Side-chain choices in a nanobody against trigger factor

The starting design is a 120-residue nanobody that sits against the loops and strands of the FKBP-type PPIase domain of trigger factor from Nitrobacter winogradskyi. All structures and binding outcomes here are computed predictions, not laboratory measurements.

Target: GDRITISFKGTIDGELFEGGSSEDILVVLGSNALIPGFEEQLVGAGVGETRTVKASFPGNYADSELAGKDAEFETTVSLIEAPEEL

Starting nanobody: QLQLVESGGGLVQAGGSLRLSCTASGRTYIMGWFRQGPGKEREFVARISGSGGSTYYADSVKGRFTISRDNAKNTLYLQMNSLKSEDTAVYYCAAISGALVQFEPENYSWGKGTRVTVSS

Here is the predicted structure of the unmutated complex.
């Protein structure tokens, strides 16, 4: 799938949390590298578009402080690239 | 992309101690150490949460190894005490960049490794 660059701010119950926000993160769509349900909410987004993505951390997530929590991510797509240019 | 550089490997006698470091070029969240001994598959050693408040160890190293991090220096550490010949391996630093990334080996950024040799 396409390579996209995103920035996001994540909150749980309206509060920012450790590790939940970042800038300019490269994601390969279809790779399943992100927590479940996140990637599908970016399908069809354009460069410069911001979406509120709602996703939950799995119950077995390696950080017990986040496991099972519901989060919202204000996510902006900054770049979309065709696959396999490397 | 996140770059990880390990250091601190070397030759040490059994029973001795060694401290490994891994410096990251960018934002990290969960970090960990893996190792690959001669003729073996890469195996998990230890991991630490983004804040440093939660740690987890492979049974083979519990009580002898301590993982820690200094987030101000963006650096991960592994203190290895009571070293045994079976600890001989290339040690790899691994990290994910944020909580959004699933913590699975295929999603890690990896360092190039640092060699630890434990002589008897």
């Amino acid at each position: 799938g396409d390579r996209i660059t995103i920035s996001f701010k994540g909150t749980i119950d309206g509060e920012l949390f450790e590790g939940g926000s970042s800038e300019d993160i490269l994601v390969v769509l279809g790779s399943n590298a992100l927590i479940p349900g996140f990637e599908e909410q970016l399908v069809g987004a354009g460069v410069g578009e911001t979406r509120t993505v709602k996703a939950s951390f799995p119950g077995n997530y390696a950080d017990s402080e986040l496991a099972g929590k519901d989060a919202e991510f204000e996510t902006t797509v900054s770049l979309i690239e065709a696959p396999e240019e490397l | 992309q996140l770059q990880l550089v390990e250091s601190g490997g070397g030759l040490v006698q059994a029973g001795g101690s060694l401290r490994l470091s891994c410096t990251a070029s960018g934002r990290t969240y969960i970090m960990g150490w893996f190792r690959q001994g001669p003729g073996k598959e890469r195996e998990f050693v230890a991991r630490i949460s983004g804040s440093g408040g939660s740690t987890y160890y492979a049974d083979s190293v519990k009580g002898r190894f301590t993982i820690s991090r200094d987030n101000a220096k963006n650096t991960l550490y592994l203190q290895m005490n009571s070293l045994k010949s079976e600890d001989t391996a290339v040690y790899y630093c691994a990290a994910i960049s944020g909580a959004l990334v699933q913590f699975e080996p295929e999603n890690y950024s990896w360092g190039k490794g640092t060699r630890v040799t434990v002589s008897s």

Numbering is sequential along each chain and follows no antibody scheme. Binder L100 lies among target F8, L34, I35, F38 and F73, while binder A99, L100 and Q102 form backbone hydrogen bonds with target G19, I35 and A33, respectively. Binder Y29 spans target E18, G19 and D63, and binder I30 and F103 rest on target A62. Each mutant is built on and compared with the template, the best design so far.

1. Y29V replaces a tyrosine that lies against target E18, G19 and D63 and hydrogen-bonds to D63. Here is the prediction: binding is down. No reliable pose emerges, so we can only suppose that valine is too short to span these loops.

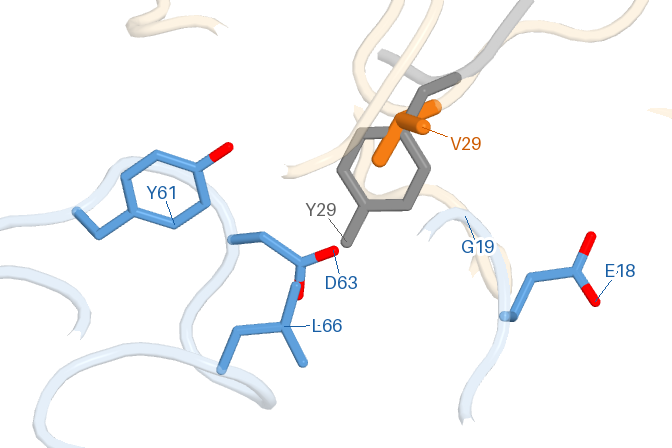
Y29V, with the old side chain in gray, the new one in orange, and target E18, G19 and D63 among the residues in blue. Each close-up shows one of several predicted models, with close polar atoms joined by dashes; only those that persist from model to model count as bonds in the text.

2. I30L/S51E changes an isoleucine resting on target A62 and a serine grazing target E18. If the pair is applied, predicted binding stays about flat. The pose is too uncertain to interpret, and the template is unchanged.

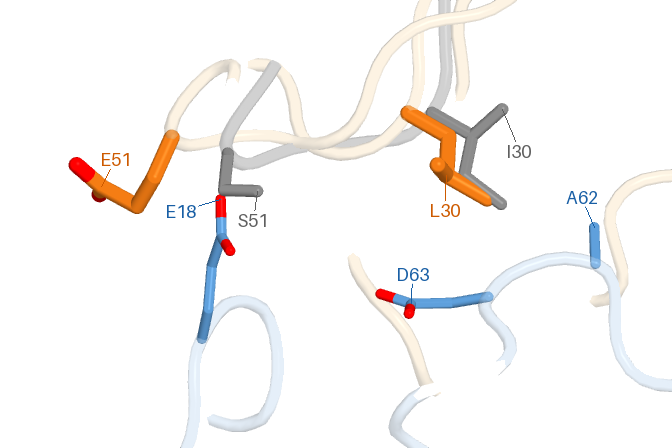
I30L/S51E beside target E18, A62 and D63.

3. Y29E puts an acid in place of the ring contacting target E18, G19 and D63. With it, the binder is predicted to hold about as tightly. One might expect repulsion from the two target acids, but without a dependable pose the tolerance goes unexplained. Y29 stays.

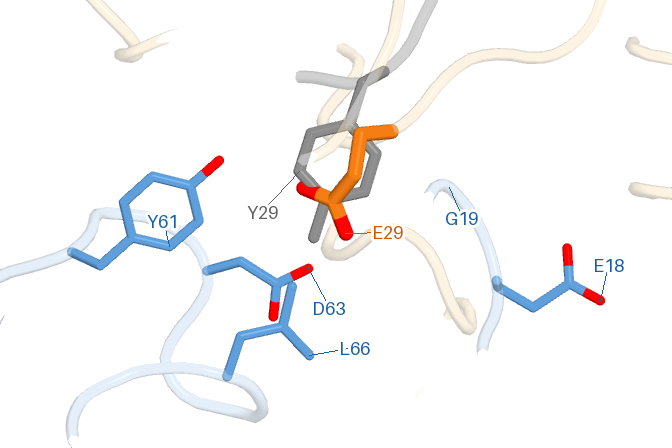
Y29E near target E18, G19 and D63.

4. G98H adds a side chain where glycine only brushes target G19 and Y61. The computed call is that binding is sharply up. Histidine packs against target F8, S22 and I25, probably covering strand surface that glycine leaves bare, although binder N107 loses contact with target A33. This mutant becomes the template.

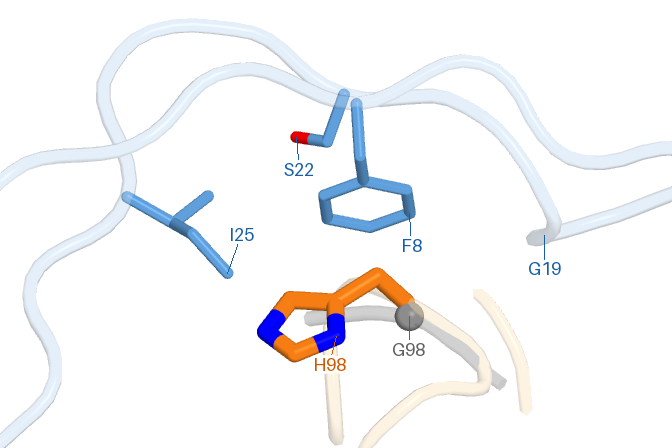
G98H with target F8, G19, S22 and I25.

5. Y29N/G50H removes the tyrosine bonded to target D63 and enlarges a glycine skimming target E18. If both are applied, binding is expected to fall. Binder H50 leans on target E18, and binder S51 and S54 bond to target E65 and S64, but binder N29 hardly reaches the surface. Losing the ring may outweigh those gains.

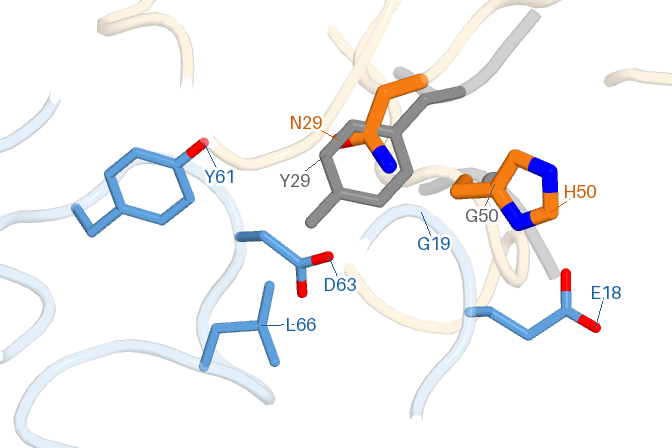
Y29N/G50H beside target E18, G19 and D63.

6. Q102L replaces a glutamine that, in this template, only grazes target A33. With leucine, the modelled binder holds about as tightly. It contacts target A33, L34 and I35 and forms a backbone hydrogen bond with A33. These added contacts bring no clear benefit, so Q102 stays.

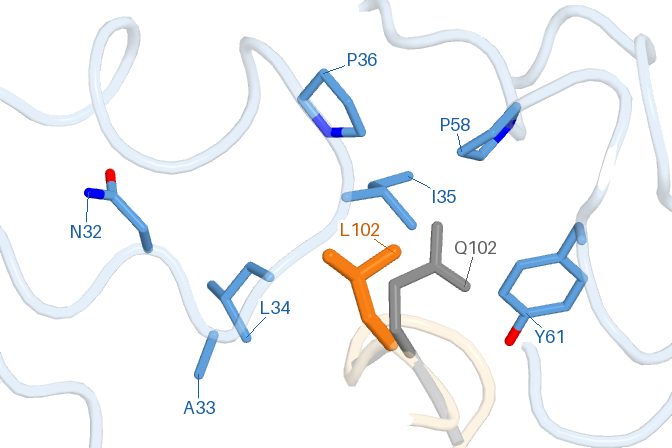
Q102L with target A33, L34 and I35.

7. I30V/Q102F shortens the isoleucine against target A62 and D63 and replaces the glutamine near target A33. Here the prediction is that binding is down. Binder F102 reaches target P58 and bonds through its backbone to target A33, while valine scarcely meets target D63. Lost packing at position 30 may be the cost, but neither substitution is tested alone.

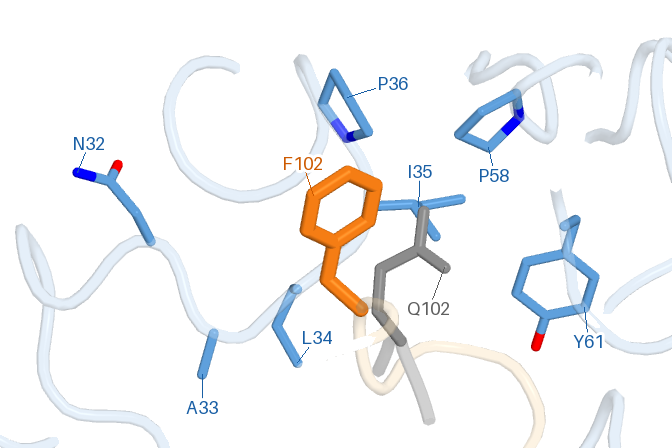
Q102F with target A33, I35 and P58.

8. L100M alters the leucine seated among target F8, L34, I35, F38 and F73. If it is applied, predicted binding drops steeply. Methionine keeps the backbone bond to target I35 and most of the packing, but loses target L34. The pocket probably prefers a compact, branched side chain to a flexible, unbranched one.

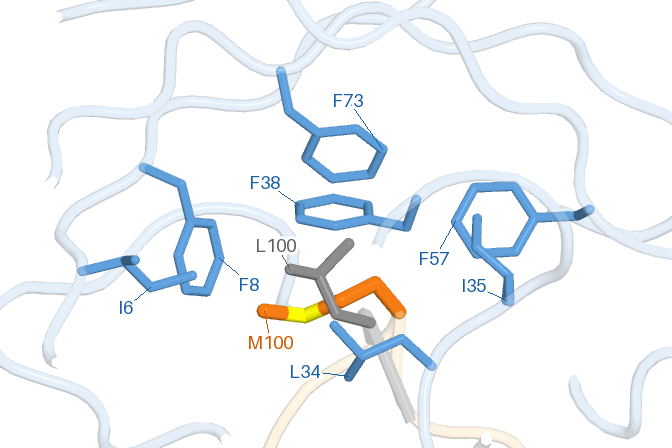
L100M among target F8, L34, I35, F38 and F73.

9. L100F puts an aromatic ring in place of that same pocket leucine. With it, the binder is predicted to hold far less tightly. The ring may be too bulky, though there is no trustworthy pose in which to check.

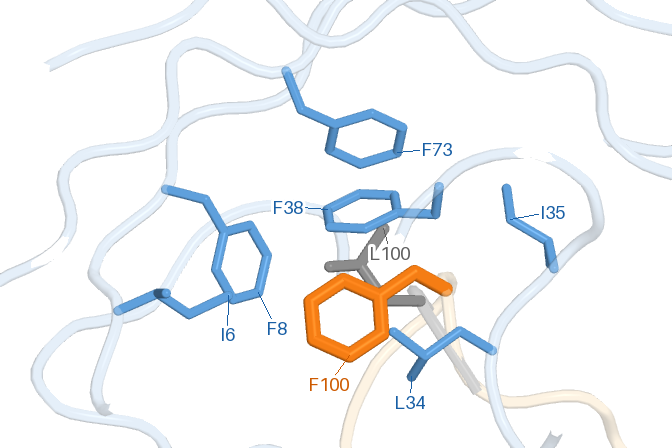
L100F among target I6, F8, L34, I35, F38 and F73.

10. Y29I/V101W replaces the tyrosine on target E18, G19 and D63 and a valine with a backbone hydrogen bond to target Y61. The computed call is that binding is sharply down. The binder's placement is uncertain, and this mutant alone cannot divide the cost between its substitutions.

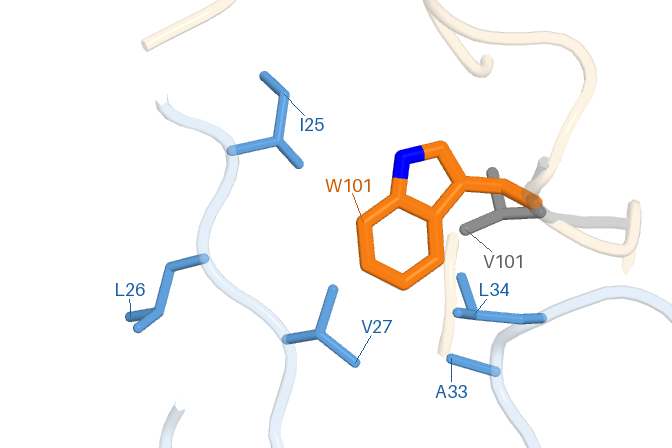
V101W near target I25, V27, A33 and L34.

11. Y29G strips away the side chain spanning target E18, G19 and D63. If it is applied, binding is expected to go down. Glycine makes no lasting contact. Binder S49 and G50 engage target D63, and binder S51 bonds to target E65, apparently without making up for the ring.

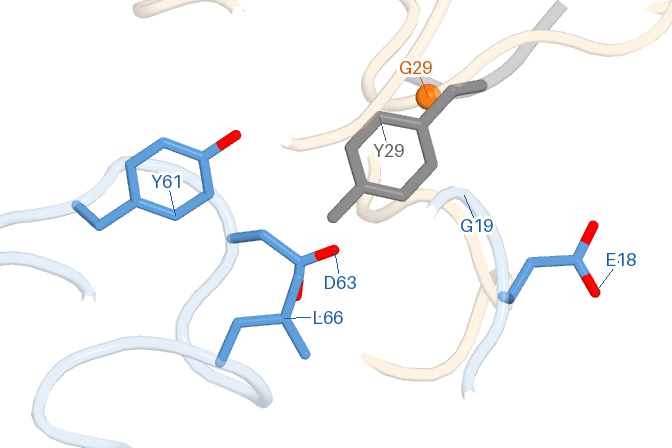
Y29G beside target E18, G19 and D63.

12. S54T adds a methyl group to a serine in glancing contact with target S64. With it, the modelled binder holds about as tightly. Threonine only skims target S64 and E65, which suggests that little depends on this edge position. The template still carries G98H alone.

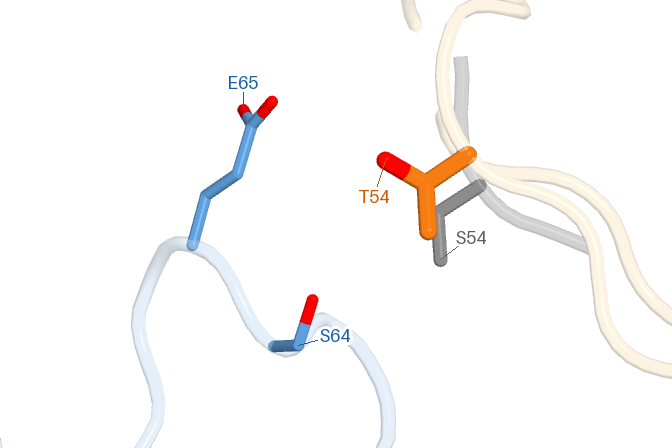
S54T next to target S64 and E65.

13. H98F exchanges the histidine on target F8, S22 and I25 for a nonpolar ring. Here is the prediction: binding is down. Phenylalanine keeps target F8 and I25 but loses S22, while binder N107 regains target A33. A site bordered by serine may suit a smaller, more polar side chain.

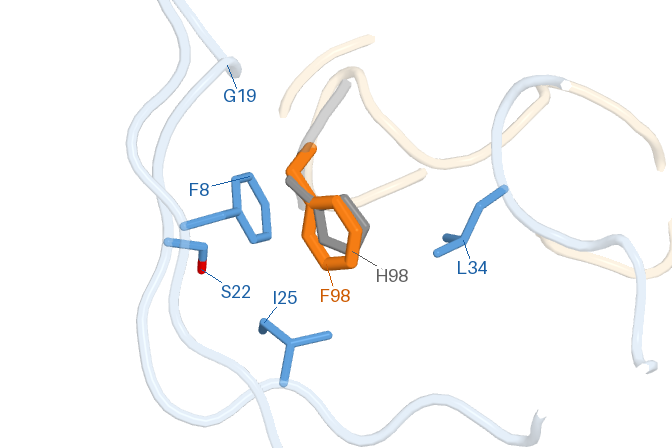
H98F with target F8, S22 and I25.

14. V101W, now alone, enlarges the valine whose backbone bonds to target Y61. If it is applied, predicted binding falls. Tryptophan keeps that bond and adds packing against target A33 and L34, so the contacts do not explain the loss. The steeper fall in mutant 10 suggests that Y29I adds a cost of its own.

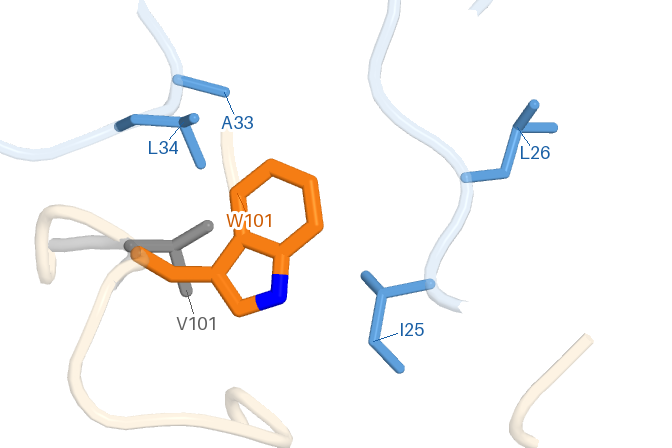
V101W beside target I25, L26, A33 and L34.

15. H98N/Y108L changes the histidine on target F8, S22 and I25 and a tyrosine with no persistent target contact. With the pair, the binder is predicted to hold far more tightly. Binder N98 packs only against target F8, and binder L108 makes no stable contact. Elsewhere, binder S54 bonds to target S64 and binder N107 returns to target A33. The binding loop may settle better, but neither substitution can be credited alone. Both enter the template.

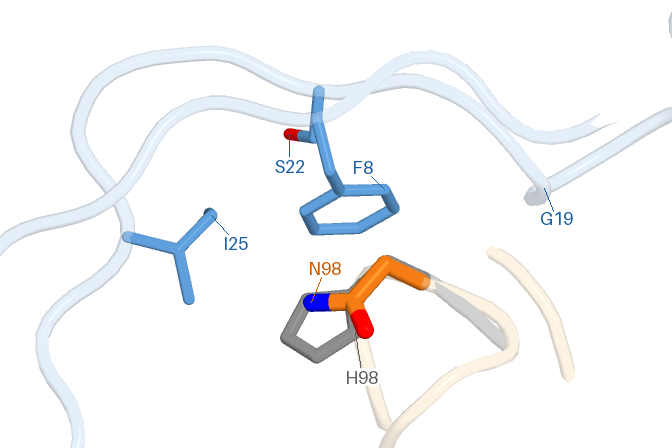
H98N with target F8, G19, S22 and I25.

16. S51G/V101I alters a serine with a backbone bond to target E18 and a valine lightly touching target A33, L34 and Y61. The computed call is that binding is about flat. The contacts persist, plausibly because neither position relies much on its side chain. The template stands.

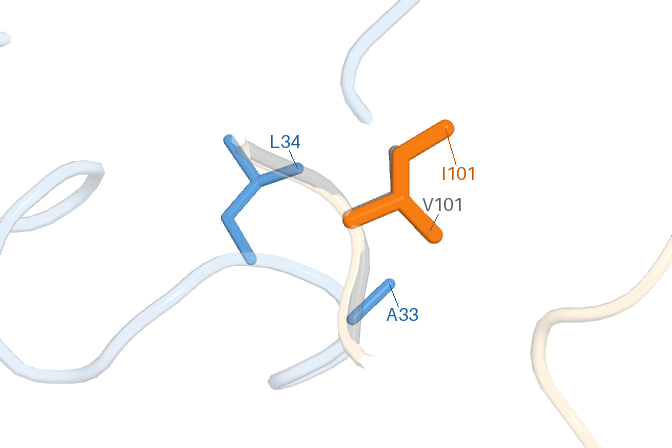
V101I next to target A33 and L34.

17. L100F, on this newer template, replaces a leucine contacting target F8, I35, F38 and F73. If it is applied, binding is expected to fall steeply. Phenylalanine keeps those partners and the backbone bond to target I35, and even adds target L34. The contacts do not account for the drop, though the ring may strain the fit.

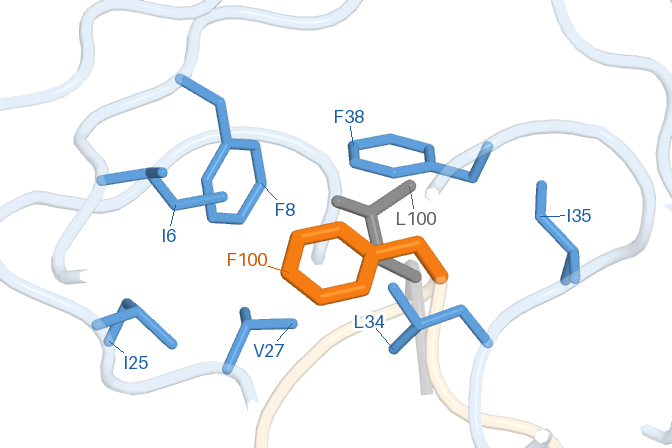
L100F among target F8, V27, L34, I35 and F38.

18. Y29G, also on the newer template, removes the ring lying on target E18, G19 and D63. With it, the modelled binder holds far less tightly. Glycine again has no steady partner. Binder G50, S51 and V101 gain hydrogen bonds to target D63, E65 and Y61, respectively, but these seem a poor exchange for tyrosine.

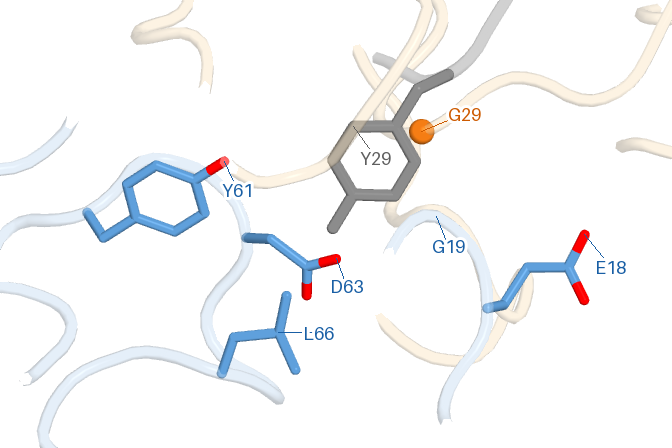
Y29G near target E18, G19 and D63.

The best design in the series is mutant 15, which differs from the start by G98N/Y108L. It is predicted to bind far better than the start, and its interface is modelled with confidence.

Final nanobody: QLQLVESGGGLVQAGGSLRLSCTASGRTYIMGWFRQGPGKEREFVARISGSGGSTYYADSVKGRFTISRDNAKNTLYLQMNSLKSEDTAVYYCAAISNALVQFEPENLSWGKGTRVTVSS

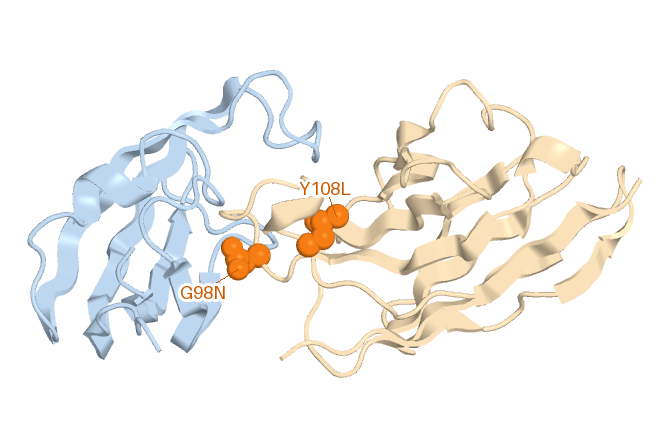
The final complex, with the target in pale blue, the binder in pale orange, and the side chains changed by G98N/Y108L as orange spheres.

What does this target want from a binder? The predictions favor leucine at binder position 100, in the hydrophobic pocket of target F8, I35, F38 and F73, with backbone hydrogen bonds from binder A99, L100 and Q102 holding the loop in place. They favor tyrosine at binder position 29, spanning two target loops and bonding to target D63. Glutamate ranks about level there on the starting design, but gives no reliable pose. At binder position 98 they favor a modestly sized polar side chain against target F8: histidine or, better still, asparagine together with binder L108.

Conservative changes at binder positions 51, 54 and 101, and leucine at 102, make little predicted difference. The predictions argue against methionine or phenylalanine at 100, valine or glycine at 29, glycine or phenylalanine at 98, and tryptophan at 101, even where a larger side chain touches more of the target.